# Minibinder variants against Cas2

The target was the bacterial CRISPR-associated endoribonuclease Cas2.

Target sequence: MQYSGYRLLWLQVLFDLPVVNKEQRKRASDFRNNLLDLGFSMAQFSVYMRHCKGREEAETFIKKIEKYMPDQGTVHMLVITDKQYESIKTFYCGTKSRLKSPDQLLLF

Starting binder sequence: GSSHELVPLKIFGEIYKVKLSGNRIEGPNEVVFSVKDKNGKERSFDLTWEEFKEVIEQAKENKDKVSDKIIELLEETLASQ

Co-folded model of the target and the binder:
């Protein structure tokens, strides 16, 4: 039997929000910016993750995000272990210029 | 001009004083425009290509606060449309 005092977790938020008109784009932008304010980082477009110190912290942030939940679209939230996070397989597909160095542009 | 100063940008009807930090494309038909506020916190906006062009024009109106290199990179992104 394996015992742990706490489990390091990641809270992952995946969203698909409507962005057809300006009001919808503003709401999507506001939701994303709220995630950033809560300490989430972008894992890829519309996928945001935050490290949590156990189940209780993950639940706290889930409740905070529910307060900002948009009235349209789809939002998924899931909790994974740190081991699952470290096991994420990452592949870089395609070489189109639009995706060539998005994070490098943030450095100027 | 220097890239260390805050630029006033009007986005979705509100004015933000920000440092220009970059942009990303999210999906095939939109631009995620990213900036940093006065406290260094990242802000991002889901813009149409037309709205992104308007932001570039605002940045150009503040050339004393935005480096030419940043303007070039933004224009290259717009040209990739």
């Amino acid at each position: 039997m394996q015992y742990s005092g706490y489990r390091l977790l990641w809270l992952q938020v995946l969203f698909d929000l409507p962005v057809v008109n300006k009001e919808q784009r503003k709401r999507a932008s506001d939701f994303r910016n709220n995630l950033l304010d809560l300490g989430f980082s972008m894992a890829q477009f519309s996928v945001y993750m935050r490290h949590c110190k156990g189940r209780e912290e993950a639940e706290t942030f889930i409740k905070k995000i529910e307060k900002y939940m948009p009235d349209q679209g789809t939002v998924h939230m899931l909790v994974i272990t740190d081991k699952q996070y470290e096991s994420i397989k990452t592949f870089y597909c395609g070489t189109k210029s639009r995706l060539k160095s998005p994070d490098q542009l943030l450095l100027f | 001009g220097s890239s260390h100063e805050l630029v006033p940008l009007k986005i979705f009807g509100e004015i933000y004083k920000v440092k220009l930090s970059g942009n990303r494309i999210e999906g095939p038909n939109e631009v995620v425009f990213s900036v940093k506020d006065k406290n260094g916190k990242e802000r991002s906006f889901d813009l149409t290509w037309e709205e992104f062009k308007e932001v570039i024009e605002q940045a150009k109106e503040n050339k004393d606060k935005v480096s030419d290199k940043i303007i070039e990179l933004l224009e290259e992104t717009l040209a990739s449309q």

Every structure and effect described here was computed by a predictive model, not measured.

## Strand 3 and the binder's loops

The first mutation was R24→V, in strand 3 of the binder, where arginine lay against the target's M42 and F45. When assessed, the variant was predicted to outperform the starting design by a wide margin, and it became the running best.

V24 itself made no lasting contact, but the binder repositioned: its I25 and V32 reached target F45, and its D46 reached target A28. Binder E26 left F45, and binder E14 lost its salt bridge to target K26. Removing a long, charged side chain probably let nonpolar neighbours settle onto the hydrophobic patch.

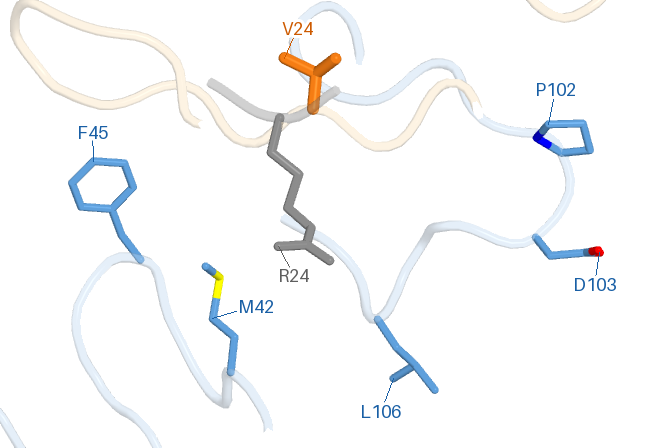
R24→V, with the old side chain in gray, the new one in orange, and target M42, F45, P102, D103 and L106 in blue. Here and below, any dashes link polar atoms that lie close in one sampled model; some don't hold up in repeat predictions, and the text doesn't count them.

N23→F changed a loop residue that only grazed target L107. The prediction for this variant was weaker binding, so N23 stayed. The binder shifted, and the phenylalanine merely brushed target K100. The large ring apparently found nowhere to bury itself, although such faint contacts explained little of the loss.

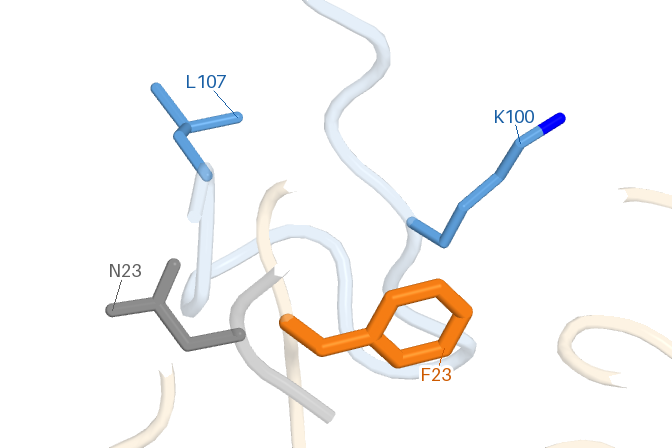
N23→F, shown with target K100 and L107.

F12→D replaced a loop phenylalanine that rested on K22, R25 and K26 of a target helix. With this mutation, the complex was expected to be less stable than with the running best, and F12 was kept.

In the altered pose, D12 formed a salt bridge with target K22 but no longer reached R25 or K26, while binder S44 gained contact with target R32. Lysine and arginine have long hydrocarbon stems, and a ring spread across them was probably worth more than an exposed charge pair.

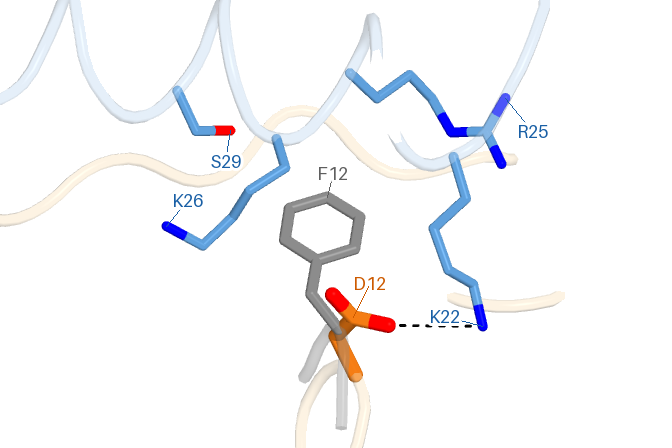
F12→D, shown with target K22, R25, K26 and S29.

E30→I altered a loop glutamate that leaned on target F45. Carrying it, the binder was predicted to attach less firmly, and the mutation was dropped. The isoleucine touched target V19 as well as F45, and the pose moved. The added nonpolar contact may not have made up for losing a negative charge near the target's arginines.

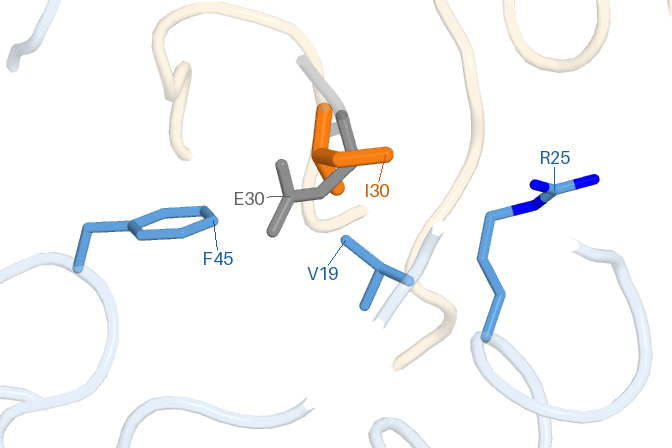
E30→I, shown with target V19, R25 and F45.

T48→S removed a methyl group from a loop residue lying against target R25. Taken on its own, it appeared to favor binding in the model, and the running best became R24→V/T48→S. Serine kept the contact with R25, and binder S44 came to rest on target R32. The smaller, unbranched side chain may have let the adjoining strand sit more comfortably along the target helix.

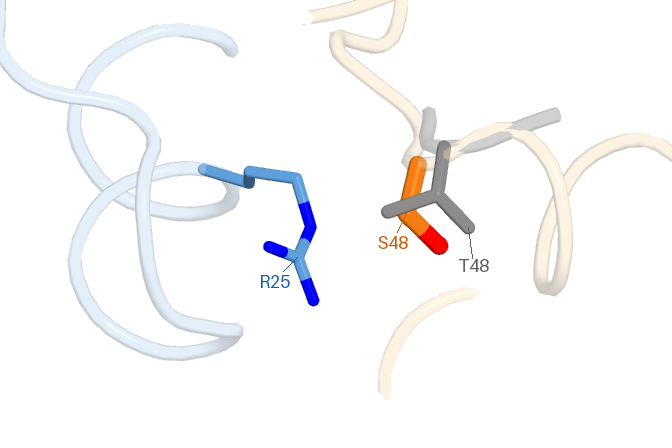
T48→S, shown with target R25.

## Helix 2 and strands 3 and 5

L73→E placed a charge in binder helix 2, where leucine had no consistent contact with the target. On assessment, the variant was predicted to perform like the running best, and it was not carried forward. Glutamate found no steady partner either, which suggested that the position lay outside the working interface.

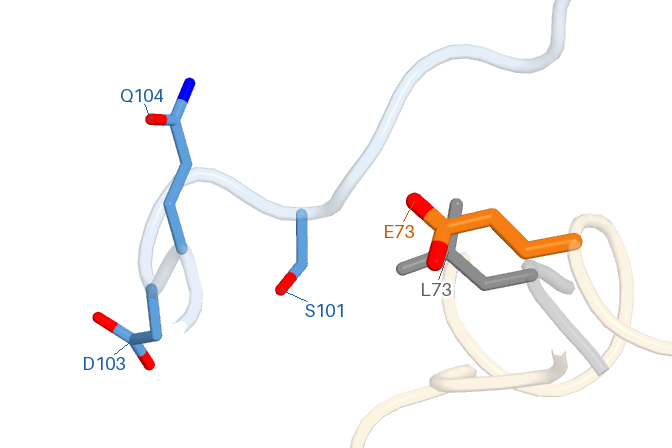
L73→E, shown with target S101, D103 and Q104.

D46→I changed a well-connected residue in strand 5. The aspartate touched target R25, A28 and R32 and formed a salt bridge with R32. It also hydrogen-bonded to target S29 through both its backbone and its side chain. For this variant, computed binding came out about the same, so D46 remained.

Isoleucine kept the backbone hydrogen bond and lay against target V19, R25, A28, S29 and F45. The salt bridge was gone, and binder V32 and S44 also lost touch with target R32. Broader nonpolar packing seemed to offset the lost polar interactions.

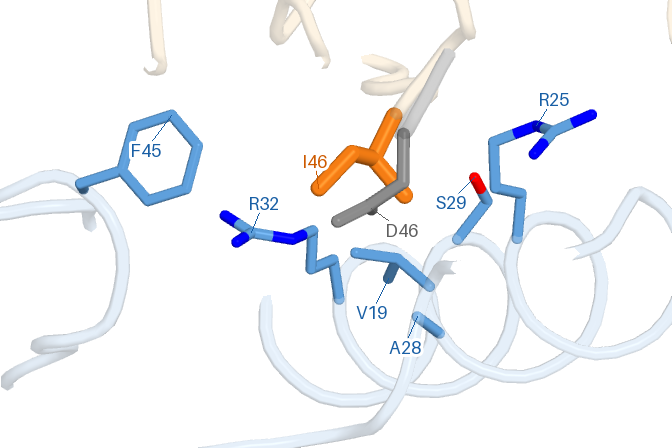
D46→I, shown with target V19, R25, A28, S29, R32 and F45.

I25→S shortened a strand 3 residue that contacted target M42, F45 and L106. With serine there, the complex was expected to be about as stable as before, and the running best was unchanged. The binder moved, and its S25 retained only the contact with F45. The contacts did not explain why losing this packing cost so little.

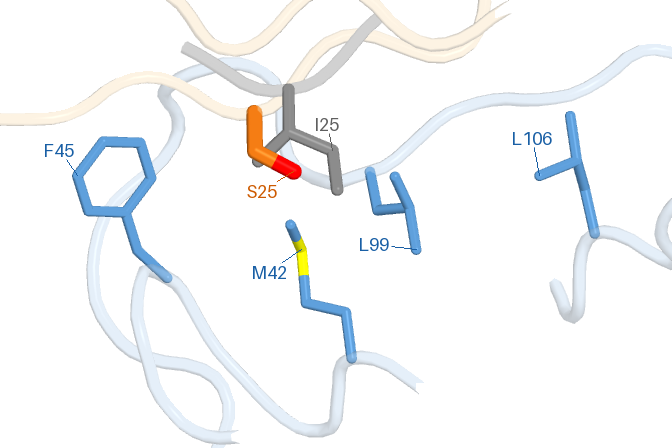
I25→S, shown with target M42, F45, L99 and L106.

D46→V returned to the aspartate that engaged target R25, A28, S29 and R32. Carrying valine, the binder was predicted to attach with much the same firmness, and D46 again stayed.

In a shifted pose, V46 touched target V19, R25, A28 and R32, while binder S44 lost its contact with R32. Aspartate, isoleucine and valine all preserved the backbone hydrogen bond to target S29, so the placement of the strand may have mattered more here than the charge.

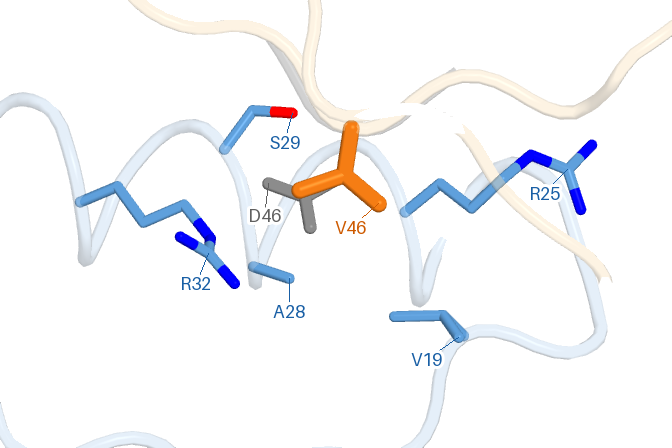
D46→V, shown with target V19, R25, A28, S29 and R32.

R43→P replaced a strand 5 arginine that sat against target N33. By itself, the mutation appeared to disfavor binding in the prediction, and it was set aside.

Proline touched target L36 instead, and the binder shifted. Binder E42 lost its own contact with L36, and binder D46 lost its hydrogen bond to the backbone of target S29. Proline restricts the backbone and lacks an amide hydrogen, so it probably distorted the strand running along the target helix.

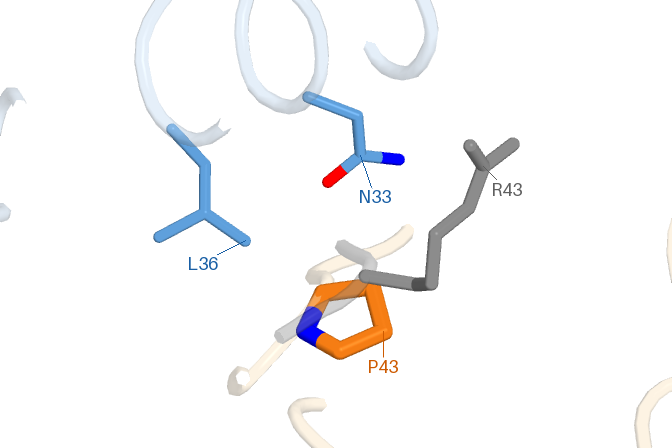
R43→P, shown with target N33 and L36.

## Strand 4 and the hydrophobic patch

V32→L lengthened a strand 4 residue that touched target R32 and F45. Once assessed, this binder was predicted to outperform the running best, which became R24→V/V32→L/T48→S. The pose adjusted, and leucine kept both contacts while also reaching target M42. Its extra carbon probably filled the space over the hydrophobic patch more completely.

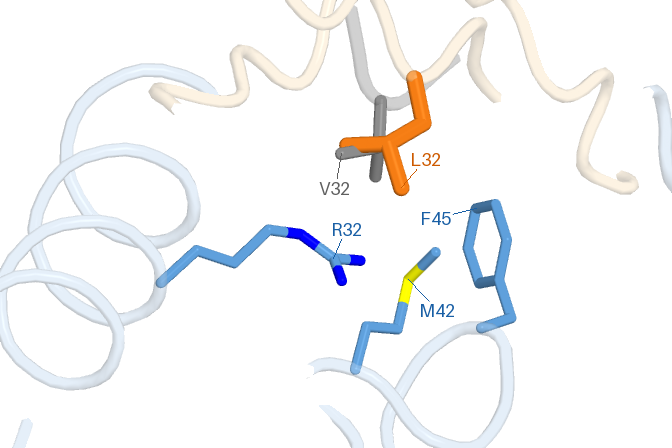
V32→L, shown with target R32, M42 and F45.

L32→Y put an aromatic ring in place of that leucine, which lay against target R32, M42 and F45. The verdict on this variant was far weaker predicted binding, and leucine was retained. Tyrosine still touched R32 and F45 but missed M42, and binder E30 came away from target F45. A rigid ring with a polar tip was probably a poor fit for a space that suited a medium aliphatic side chain.

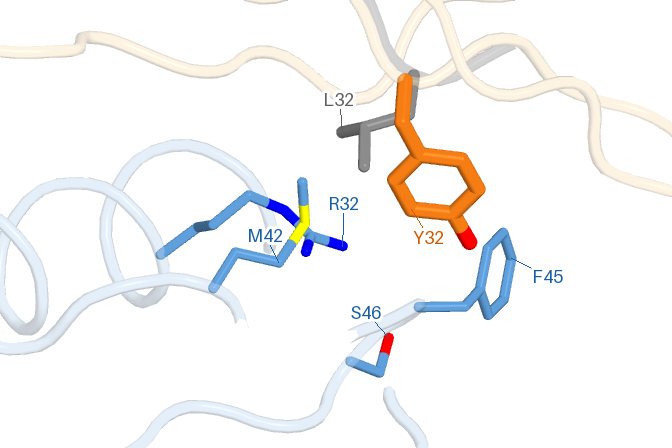
L32→Y, shown with target R32, M42, F45 and S46.

## Helix 2, the loops and strand 5

T77→D changed a helix 2 threonine that had no regular partner on the target. With the aspartate in place, the modelled complex was about as stable as before, and the mutation was not kept. D77 did form a salt bridge with target R98. That arginine lay in a loop, where mobility and competition from water may have left the pairing with little net value.

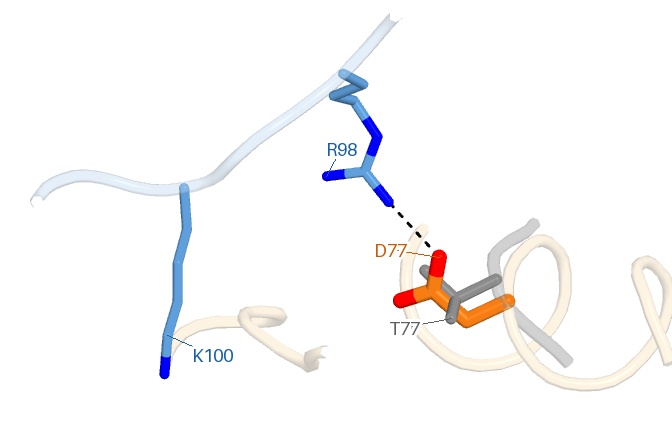
T77→D, shown with target R98 and K100.

E30→F revisited the loop glutamate, which by then touched both V19 and F45 of the target. Bearing phenylalanine, the binder was expected to hold on less firmly, so E30 stayed. The ring kept both contacts, but binder I25 lost its contact with F45. As isoleucine had also fared worse, the position seemed to prefer glutamate's charge or polarity to hydrophobic bulk.

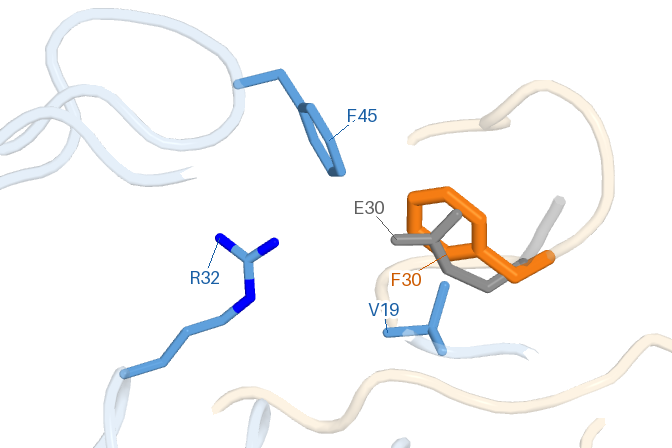
E30→F, shown with target V19, R32 and F45.

S48→Y enlarged the loop serine that rested against target R25. Considered alone, it appeared to disfavor binding strongly in the model, and serine was kept.

Tyrosine still touched R25 and added hydrogen bonds to the backbone of target V19 and V20, while binder E30 lost contact with V19. The ring may have crowded this corner at a cost the new bonds could not repay. That reading fitted the order at this position, with serine ahead of threonine and tyrosine far behind serine.

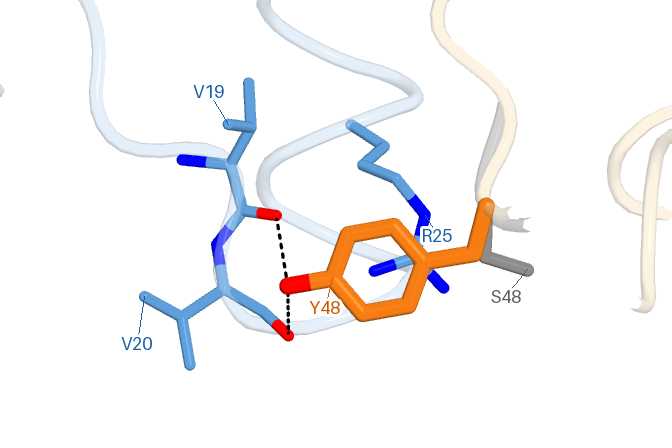
S48→Y, shown with target V19, V20 and R25.

E42→S trimmed a strand 5 glutamate that lay on target L36. In the assessment, its predicted binding roughly matched that of the running best, which stayed as it was. Serine only skimmed target N33 and L36, while binder E30 gained a salt bridge with target R32. Either the contact with L36 contributed little, or the new pairing compensated for it.

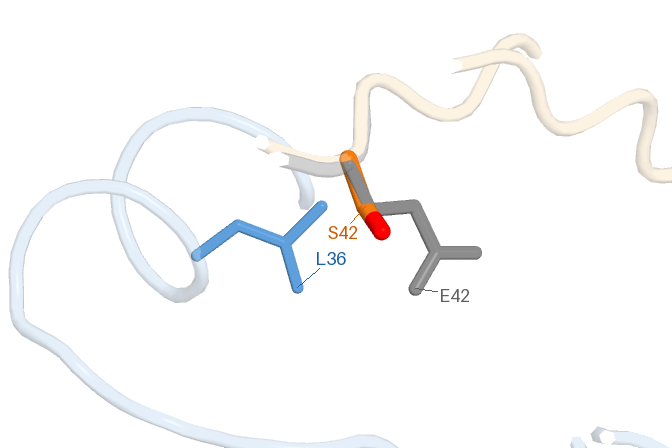
E42→S, shown with target L36.

## The whole interface

The best design overall was R24→V/V32→L/T48→S, which was predicted to bind far better than the starting design.

Final binder sequence: GSSHELVPLKIFGEIYKVKLSGNVIEGPNEVLFSVKDKNGKERSFDLSWEEFKEVIEQAKENKDKVSDKIIELLEETLASQ

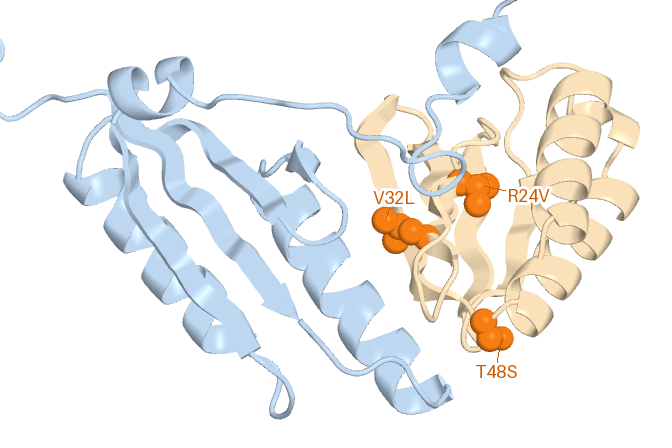
The whole final complex, with the target in pale blue, the binder in pale orange, and the side chains changed by R24→V/V32→L/T48→S as orange spheres.

The predictions favored a binder that covered two surfaces of Cas2. On the hydrophobic patch of target V19, M42 and F45, the contacts came from binder I25, E30 and L32. Position 32 did best with a medium aliphatic side chain, and position 24 did far better with a small valine than with arginine. Position 30 favored glutamate over the hydrophobic residues tried, whereas position 25 tolerated serine.

Along the target's helical face, binder position 12 favored an aromatic ring across target K22, R25 and K26, and position 48 favored a small side chain beside R25. Binder S44 and D46 held strand 5 to target N33 and S29 through backbone hydrogen bonds, with aspartate, isoleucine and valine about equally acceptable at 46. Salt bridges from binder K41 to target D37 and from binder E51 to target R25 were also present, though neither position was varied.

The predictions argued against tyrosine at binder positions 32 and 48, proline at 43, aspartate at 12, and hydrophobic replacements of the kind tried at 23 and 30. Overall, they favored side chains sized to their space and an undisturbed strand 5 over an extra salt bridge or hydrogen bond.